Designing a minibinder for a mycobacterial ANTAR domain protein

How can a helical binder grip a site built largely from loops, where greasy side chains, charges and backbone groups lie side by side? Nonpolar surface is best covered, but burying a polar group costs energy unless it finds a partner. This was the problem posed by an ANTAR domain-containing protein from Mycobacterium.

The target sequence, possibly a single domain of the protein: MGSTGGSQPMTANRGPAAISSGSNSGRVLDTARGILIALRRCPAETAFDELHNAAQRHRLPVFEIAWALVHLAVEGSTPCRSFVDAQSAARREWGQLFAHAAA

The starting design, an 83-residue minibinder: SNSELLLKKKRKLIDEMIDKLEEEVKKMEGVPEKKKKDIIRFYRFFRKEFKKDPKISLEELKENLEDLKDNLEEYKEMVEEAN

In silico complex, binder last:
């Protein structure tokens, strides 16, 4: 049983393609938390709190915010007509984190 | 074949659950029509993407469908609190 002892900020297997790819289809909330853990290098509890605090600020269910974060990470600025408010909220919360990484 | 039977079961589960969720969205009061359309567009996207996915297990599919259900319930609670 190999254990990778170091922090694993994000594995390709848990990548942002989660909703539609099936073979990597963890739950959206788990994928969004993994994205934040990798980007913030923070404990899982902190990433969970960040998602829920963002959901509260924008008065949206946490699933919608989490999905929008995953979509932002995977598709960047590619428009999607679903959960439009959540996509806008995710860009406000995390857009700068992806803007200079995408350059 | 076993593969084809499983795919048929998944498609049926997706259709049944998504149809139910769409009915729930249509019934919501105090929600702008734009928001209802937005949610229904996501359900259409979900339906298409998961029907195309031959690799998702039935268990994983059920979990994802339950997350959609929980999301709608949370949204309903938020709407109730705003009133």
């Amino acid at each position: 049983m190999g254990s990778t002892g170091g922090s694993q900020p994000m594995t390709a297997n848990r990548g942002p393609a989660a909703i539609s790819s099936g073979s990597n289809s963890g739950r959206v909330l788990d994928t969004a938390r993994g994205i934040l853990i990798a980007l913030r290098r923070c404990p899982a509890e902190t990433a969970f709190d960040e998602l829920h605090n963002a959901a509260q600020r924008h008065r949206l269910p946490v699933f919608e915010i989490a999905w929008a974060l995953v979509h932002l990470a995977v598709e960047g600025s590619t428009p999607c007509r679903s959960f439009v408010d959540a996509q806008s909220a995710a860009r406000r919360e995390w857009g700068q984190l992806f803007a200079h990484a995408a350059a | 074949s076993n593969s084809e039977l499983l795919l048929k079961k998944k498609r049926k589960l997706i259709d049944e659950m998504i149809d139910k969720l769409e009915e729930e969205v249509k019934k919501m009061e105090g929600v702008p029509e734009k928001k209802k359309k937005d949610i229904i567009r996501f359900y259409r996207f979900f339906r298409k993407e998961f029907k195309k996915d031959p690799k998702i297990s039935l268990e994983e599919l059920k979990e994802n469908l339950e997350d959609l259900k929980d999301n709608l319930e949370e949204y309903k609670e938020m709407v109730e609190e705003a009133n």

Structures and binding changes alike came from a computational model's assessment of each interface, not from measurement.

At the start, the binder's second helix set F42 against target F63, W67, S82 and F83, while binder K35 formed a salt bridge with target E64. The third helix lay along target R59, L60, P61 and F63, and its D67 paired with target R27. Each mutant was built from and compared with the best design so far, called the template.

Mutant 1. The edits E60→D and L68→P, both in the binder's third helix, sharply decreased predicted affinity. Binder E60 had only grazed target S25, whereas L68 had rested against target F63. The mutant could not be placed reliably on the target. Proline lacks a backbone amide hydrogen and tends to break helices, making it the likelier culprit. The starting design remained the template.

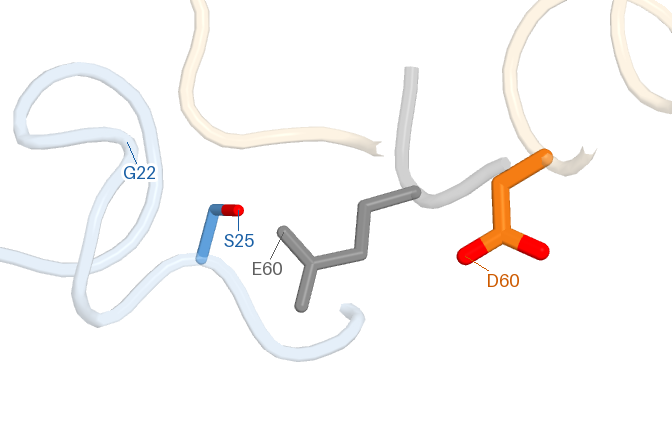
E60→D overlaid on the template's pose near target G22 and S25, with the old side chain gray, the new one orange and target residues blue. In every panel, a dashed line is a polar contact in that particular model; the description keeps to bonds found in a majority of the models.

Mutant 2. With E49→S and F50→Y in the second helix, the binder underperformed in silico. Position 49 had no consistent target contact before or after, and the new tyrosine merely brushed target N24, where phenylalanine had lacked a steady partner. The binder shifted, but these sparse contacts did not explain the decline. Neither edit was kept.

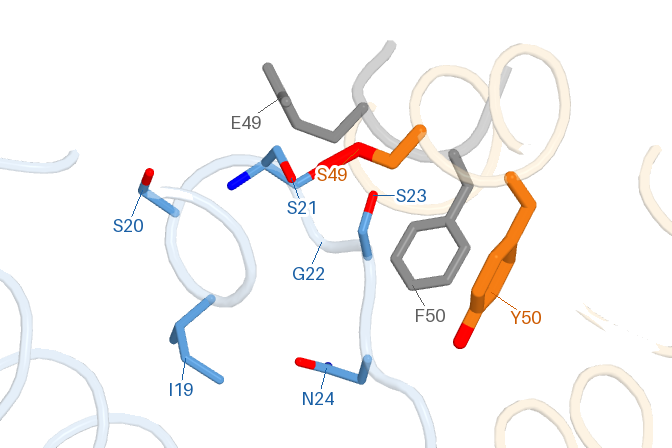
E49→S and F50→Y beside the target stretch from I19 to N24.

Mutant 3. Pairing R41→K in the second helix with N64→K in the third was predicted to diminish binding greatly. Binder R41 had leaned on target R81 and hydrogen-bonded to its backbone; lysine met target F83 instead. Binder N64 had skimmed target G26 and R27, while K64 formed a salt bridge with target D30. The binder adopted a different pose, in which the new charge pair apparently did not make up for what was lost. Both edits were dropped.

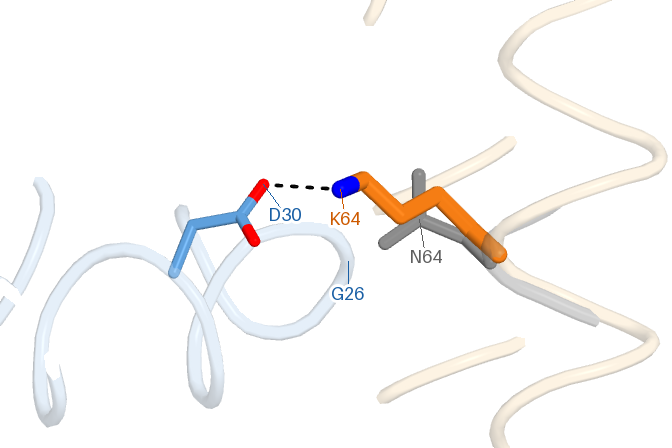
N64→K with target G26 and D30, the old binder superimposed on the new pose.

Mutant 4. Predicted affinity increased with E60→D and N71→S, both in the third helix. Binder D60 only brushed target S25, G26 and R27. Binder N71 had lain against target P61 and F63; serine kept the F63 contact and hydrogen-bonded to the backbone of target V62 and F63. Its short, hydroxyl-tipped side chain may have let the helix settle closer. As the binder shifted, its I39 reached target P61 and its F42 reached target E64, although binder K35 lost its salt bridge and binder D38 approached the like-charged target D85. Both edits entered the template, their separate contributions unknown.

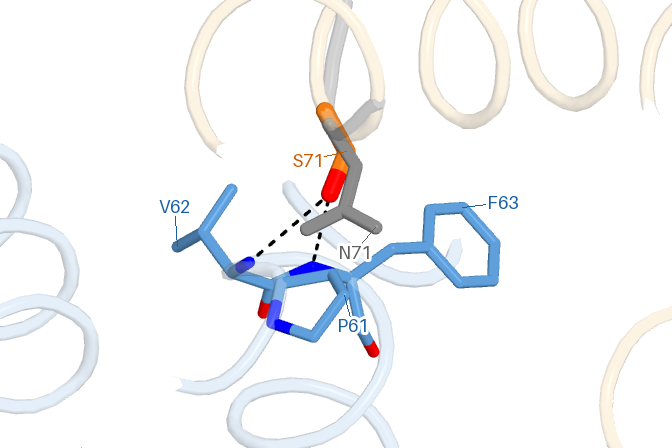
N71→S with target P61, V62 and F63, the old binder superimposed on the new pose.

Mutant 5. The second-helix edits F42→L and E49→T ranked far worse than the new template. Binder F42 had spanned target F63, E64, W67 and F83, but leucine reached only F83. Threonine gave up a faint touch on target N24. The binder also moved, breaking the salt bridge from its D67 to target R27. Leucine was plausibly too small to replace a flat ring among the target's aromatics, and the pair was discarded.

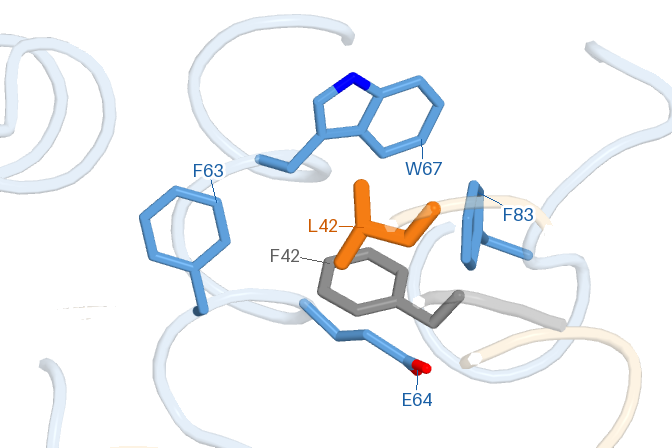
F42→L with target F63, E64, W67 and F83.

Mutant 6. I39→Y in the second helix, combined with the reversion S71→N in the third, was expected to reduce affinity. Binder position 39 traded target P61 for E64 and F83. Both new side chains hydrogen-bonded to target E64, and binder K35 regained its salt bridge there, but serine's bonds to the backbone of target V62 and F63 vanished as the pose shifted. Bonds to a flexible glutamate may have been worth less than bonds to backbone. The template stayed unchanged.

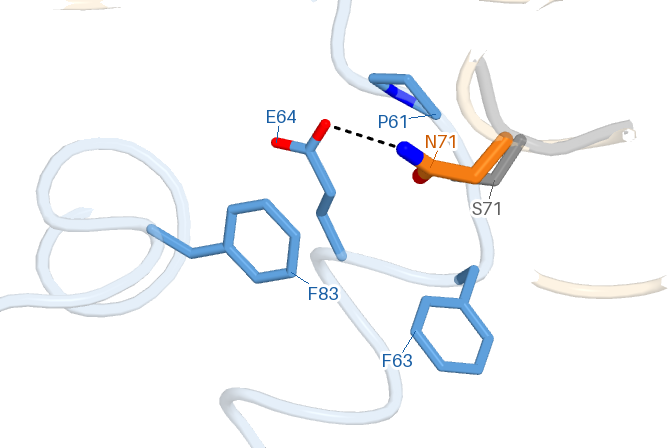
S71→N with target P61, F63, E64 and F83, the old binder superimposed on the new pose.

Mutant 7. A binder carrying L7→K in the first helix and M78→F in the third outperformed the template in silico. Position 7 had no lasting target contact in either form. Phenylalanine lay against target Q56 and R59, just as methionine had, and elsewhere binder F45 picked up target C80. A rigid ring might cover the carbon stems of those polar side chains better, though the contacts did not settle which edit helped. Both were carried forward.

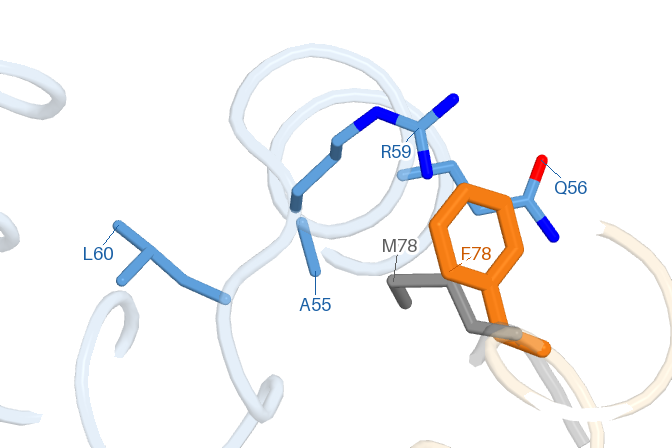
M78→F with target A55, Q56, R59 and L60.

Mutant 8. Making I56→L in a binder loop and D67→Y in the third helix caused a large drop in predicted affinity. Binder I56 had hardly reached target N24 and G26, but D67 had paired with target R27 and nestled against L29 and F63. No dependable pose emerged. Exchanging the arginine's acidic partner for a bulky, neutral ring seemed the more damaging change, and neither edit was retained.

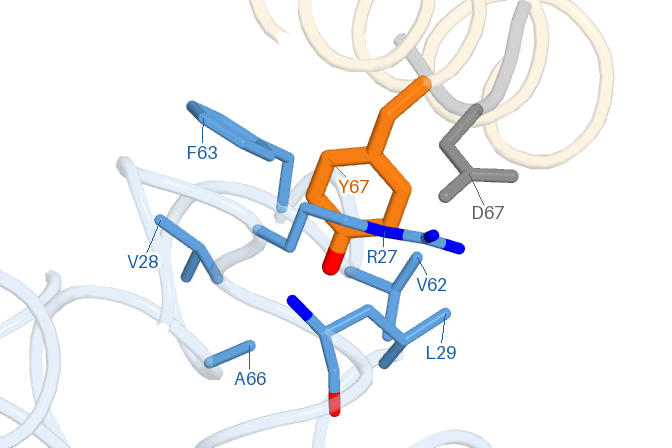
D67→Y with target R27, V28, L29, V62, F63 and A66.

Mutant 9. R41→F and F42→Y, neighbors in the second helix, together ranked worse. Binder position 41 lost its contact with target S82. Tyrosine at 42 kept target E64 and F83 but let go of F63 and W67, perhaps because its hydroxyl fitted poorly among the rings. In the shifted pose, binder E74 took over from S71 in bonding to the backbone of target V62. The mutant was set aside.

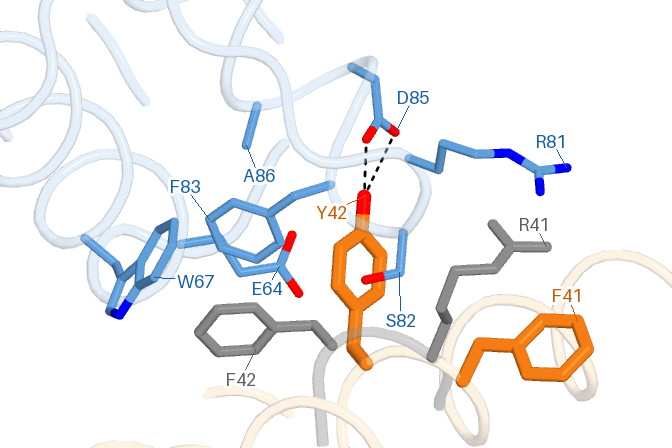
R41→F and F42→Y with target residues including E64, W67, S82 and F83.

Mutant 10. F46→E in the second helix and Y75→K in the third were expected to reduce affinity severely. Binder F46 had sat against target F63 and W67, and binder Y75 against target L60 and P61. The model found no convincing placement for the mutant. Each edit put a charge where a ring had covered nonpolar surface, so either could have been responsible. Both were rejected.

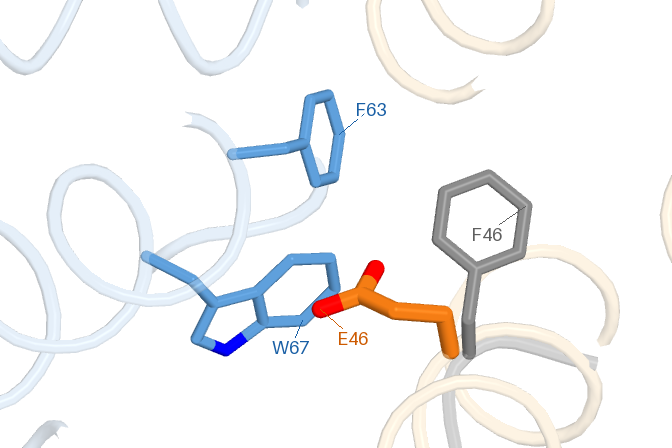
F46→E overlaid on the template's pose, with target F63 and W67.

Mutant 11. Predicted affinity decreased when the third helix received E63→R and E74→V. Binder position 63 still lay against target R27, but now brought a positive charge beside it. That target arginine also switched its salt bridge from binder D67 to D60. Binder E74 had hydrogen-bonded to target H52, which valine only grazed. Repulsion and the missing bond were both plausible costs, and the template stood.

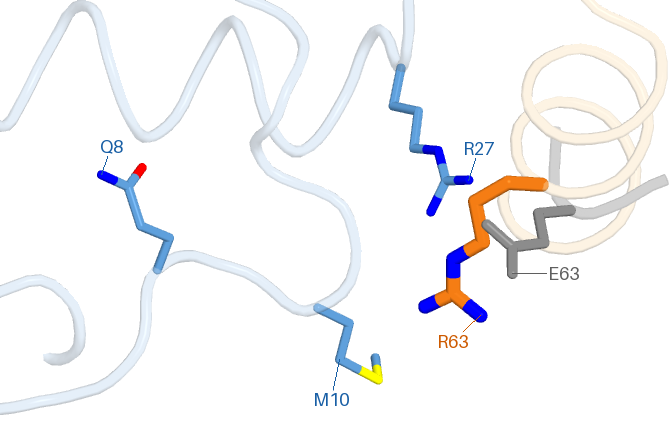
E63→R with target Q8, M10 and R27.

Mutant 12. Toward the end of the third helix, Y75→W and F78→D underperformed badly in silico. Binder Y75 had covered target L60 and P61, and binder F78 had covered target Q56 and R59. The new pose was too uncertain to read. Although aspartate could in principle pair with the arginine, it offered little packing surface, and tryptophan may have been too bulky. Neither edit advanced.

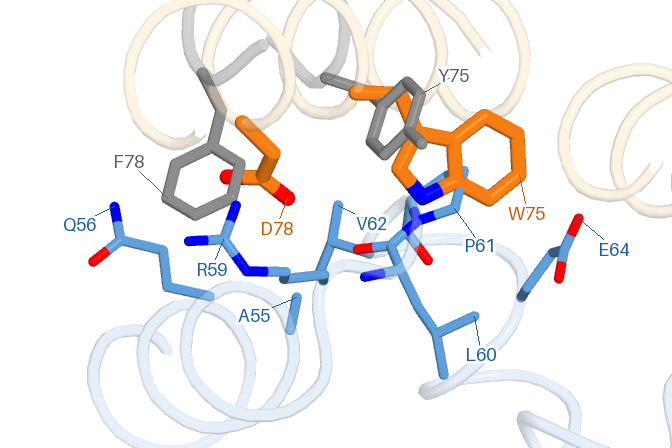
Y75→W and F78→D overlaid on the template's pose, with target residues including Q56, R59, L60 and P61.

Mutant 13. The third-helix pair N64→H and S71→Q was predicted to diminish binding markedly. Both original side chains had hydrogen-bonded to the target's backbone, N64 at target G26 and V28, and S71 at target V62 and F63. No trustworthy pose remained. Such bonds demand precise reach and angle, which larger side chains probably could not reproduce despite being polar. The edits were dropped.

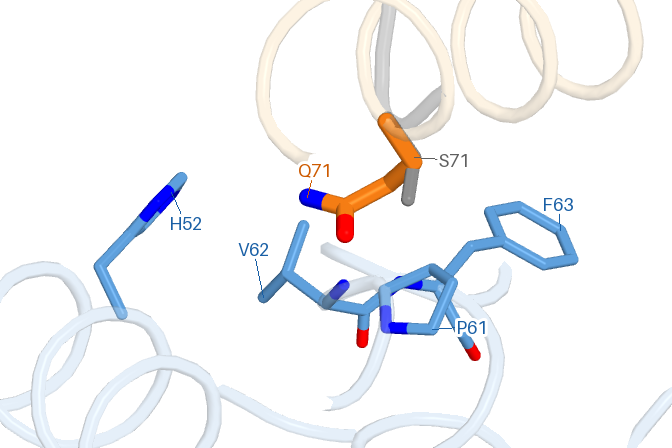
S71→Q overlaid on the template's pose, with target H52, P61, V62 and F63.

Mutant 14. With D60→G and L68→Y in its third helix, the binder ranked far worse. Its D60 had rested on target G26 and its L68 on target F63, whereas the mutant had no reliable placement. Glycine may have loosened the helix, and tyrosine may have crowded a space suited to leucine. The template was kept.

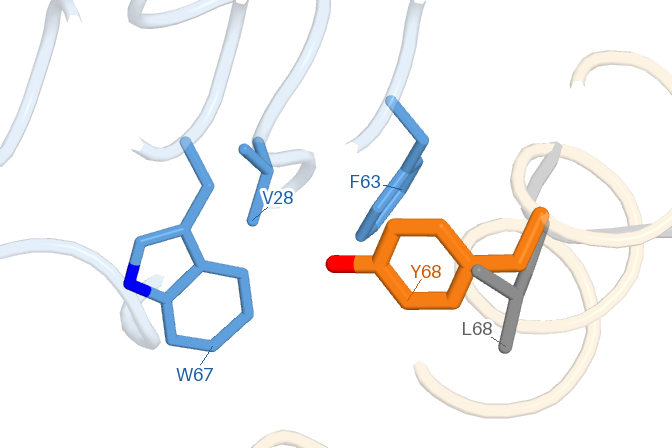
L68→Y overlaid on the template's pose, with target V28, F63 and W67.

Mutant 15. F42→W and F45→R in the second helix steeply decreased predicted affinity. Tryptophan still reached target F63, W67 and F83, though no longer E64. Binder F45 had pressed against target W67, C80, S82 and F83, but arginine made only glancing contact with W67, C80 and S82. The lost packing pointed toward position 45, without clearing the larger ring at 42. Neither edit was adopted.

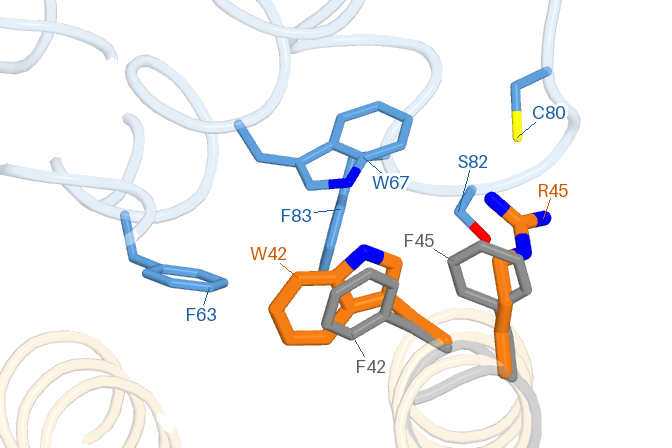
F42→W and F45→R with target F63, W67, C80, S82 and F83, the old binder superimposed on the new pose.

Mutant 16. Combining F45→K in the second helix with S71→I in the third was expected to reduce affinity drastically. Lysine removed the ring that had joined target W67 to the loop bearing C80, S82 and F83. Isoleucine had no hydroxyl to offer the backbone of target V62 and F63. With the pose unresolved, either loss could have explained the result, and both edits were discarded.

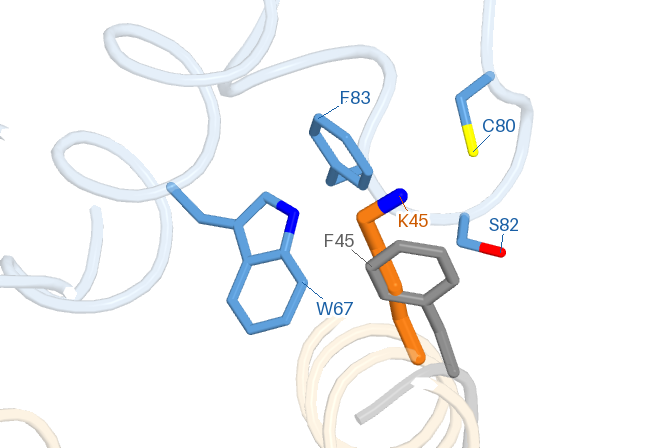
F45→K overlaid on the template's pose, with target W67, C80, S82 and F83.

The best design overall was mutant 7, which carried L7→K, E60→D, N71→S and M78→F. It ranked far better than the starting design, and its interface was predicted with confidence.

Its sequence: SNSELLKKKKRKLIDEMIDKLEEEVKKMEGVPEKKKKDIIRFYRFFRKEFKKDPKISLEDLKENLEDLKDSLEEYKEFVEEAN

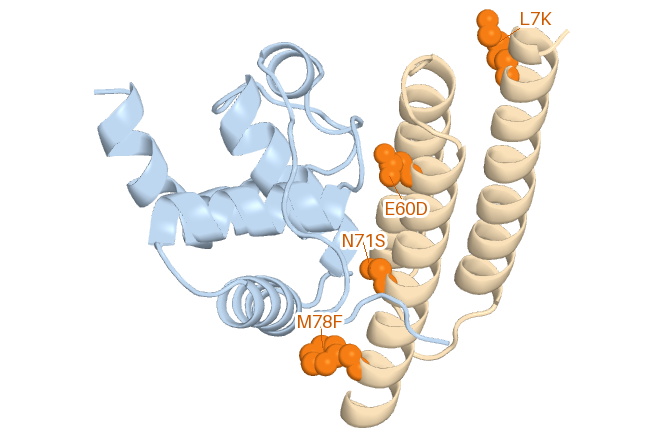
The whole final complex, with the target pale blue, the binder pale orange and side chains that differ from the start as orange spheres.

What did this target want from a binder? On the second helix, the predictions favored phenylalanines at binder positions 42, 45 and 46, together covering target F63, W67 and F83. On the third, they favored leucine at 68 against target F63, tyrosine at 75 over target L60 and P61, and phenylalanine at 78 along target Q56 and R59. Compact polar side chains, binder N64 and S71, met the target's backbone, while the acidic binder residues D67 and E74 partnered target R27 and H52, respectively.

The predictions argued against replacing the interface rings with charges, resizing binder F42, enlarging binder residues 64, 68 or 71, placing a positive charge beside target R27, or putting proline or glycine in the third helix. Because edits always came in pairs, each preference remained an inference. Together they pointed to a closely fitted aromatic patch, supported by short hydrogen-bonding side chains that reach the target's backbone.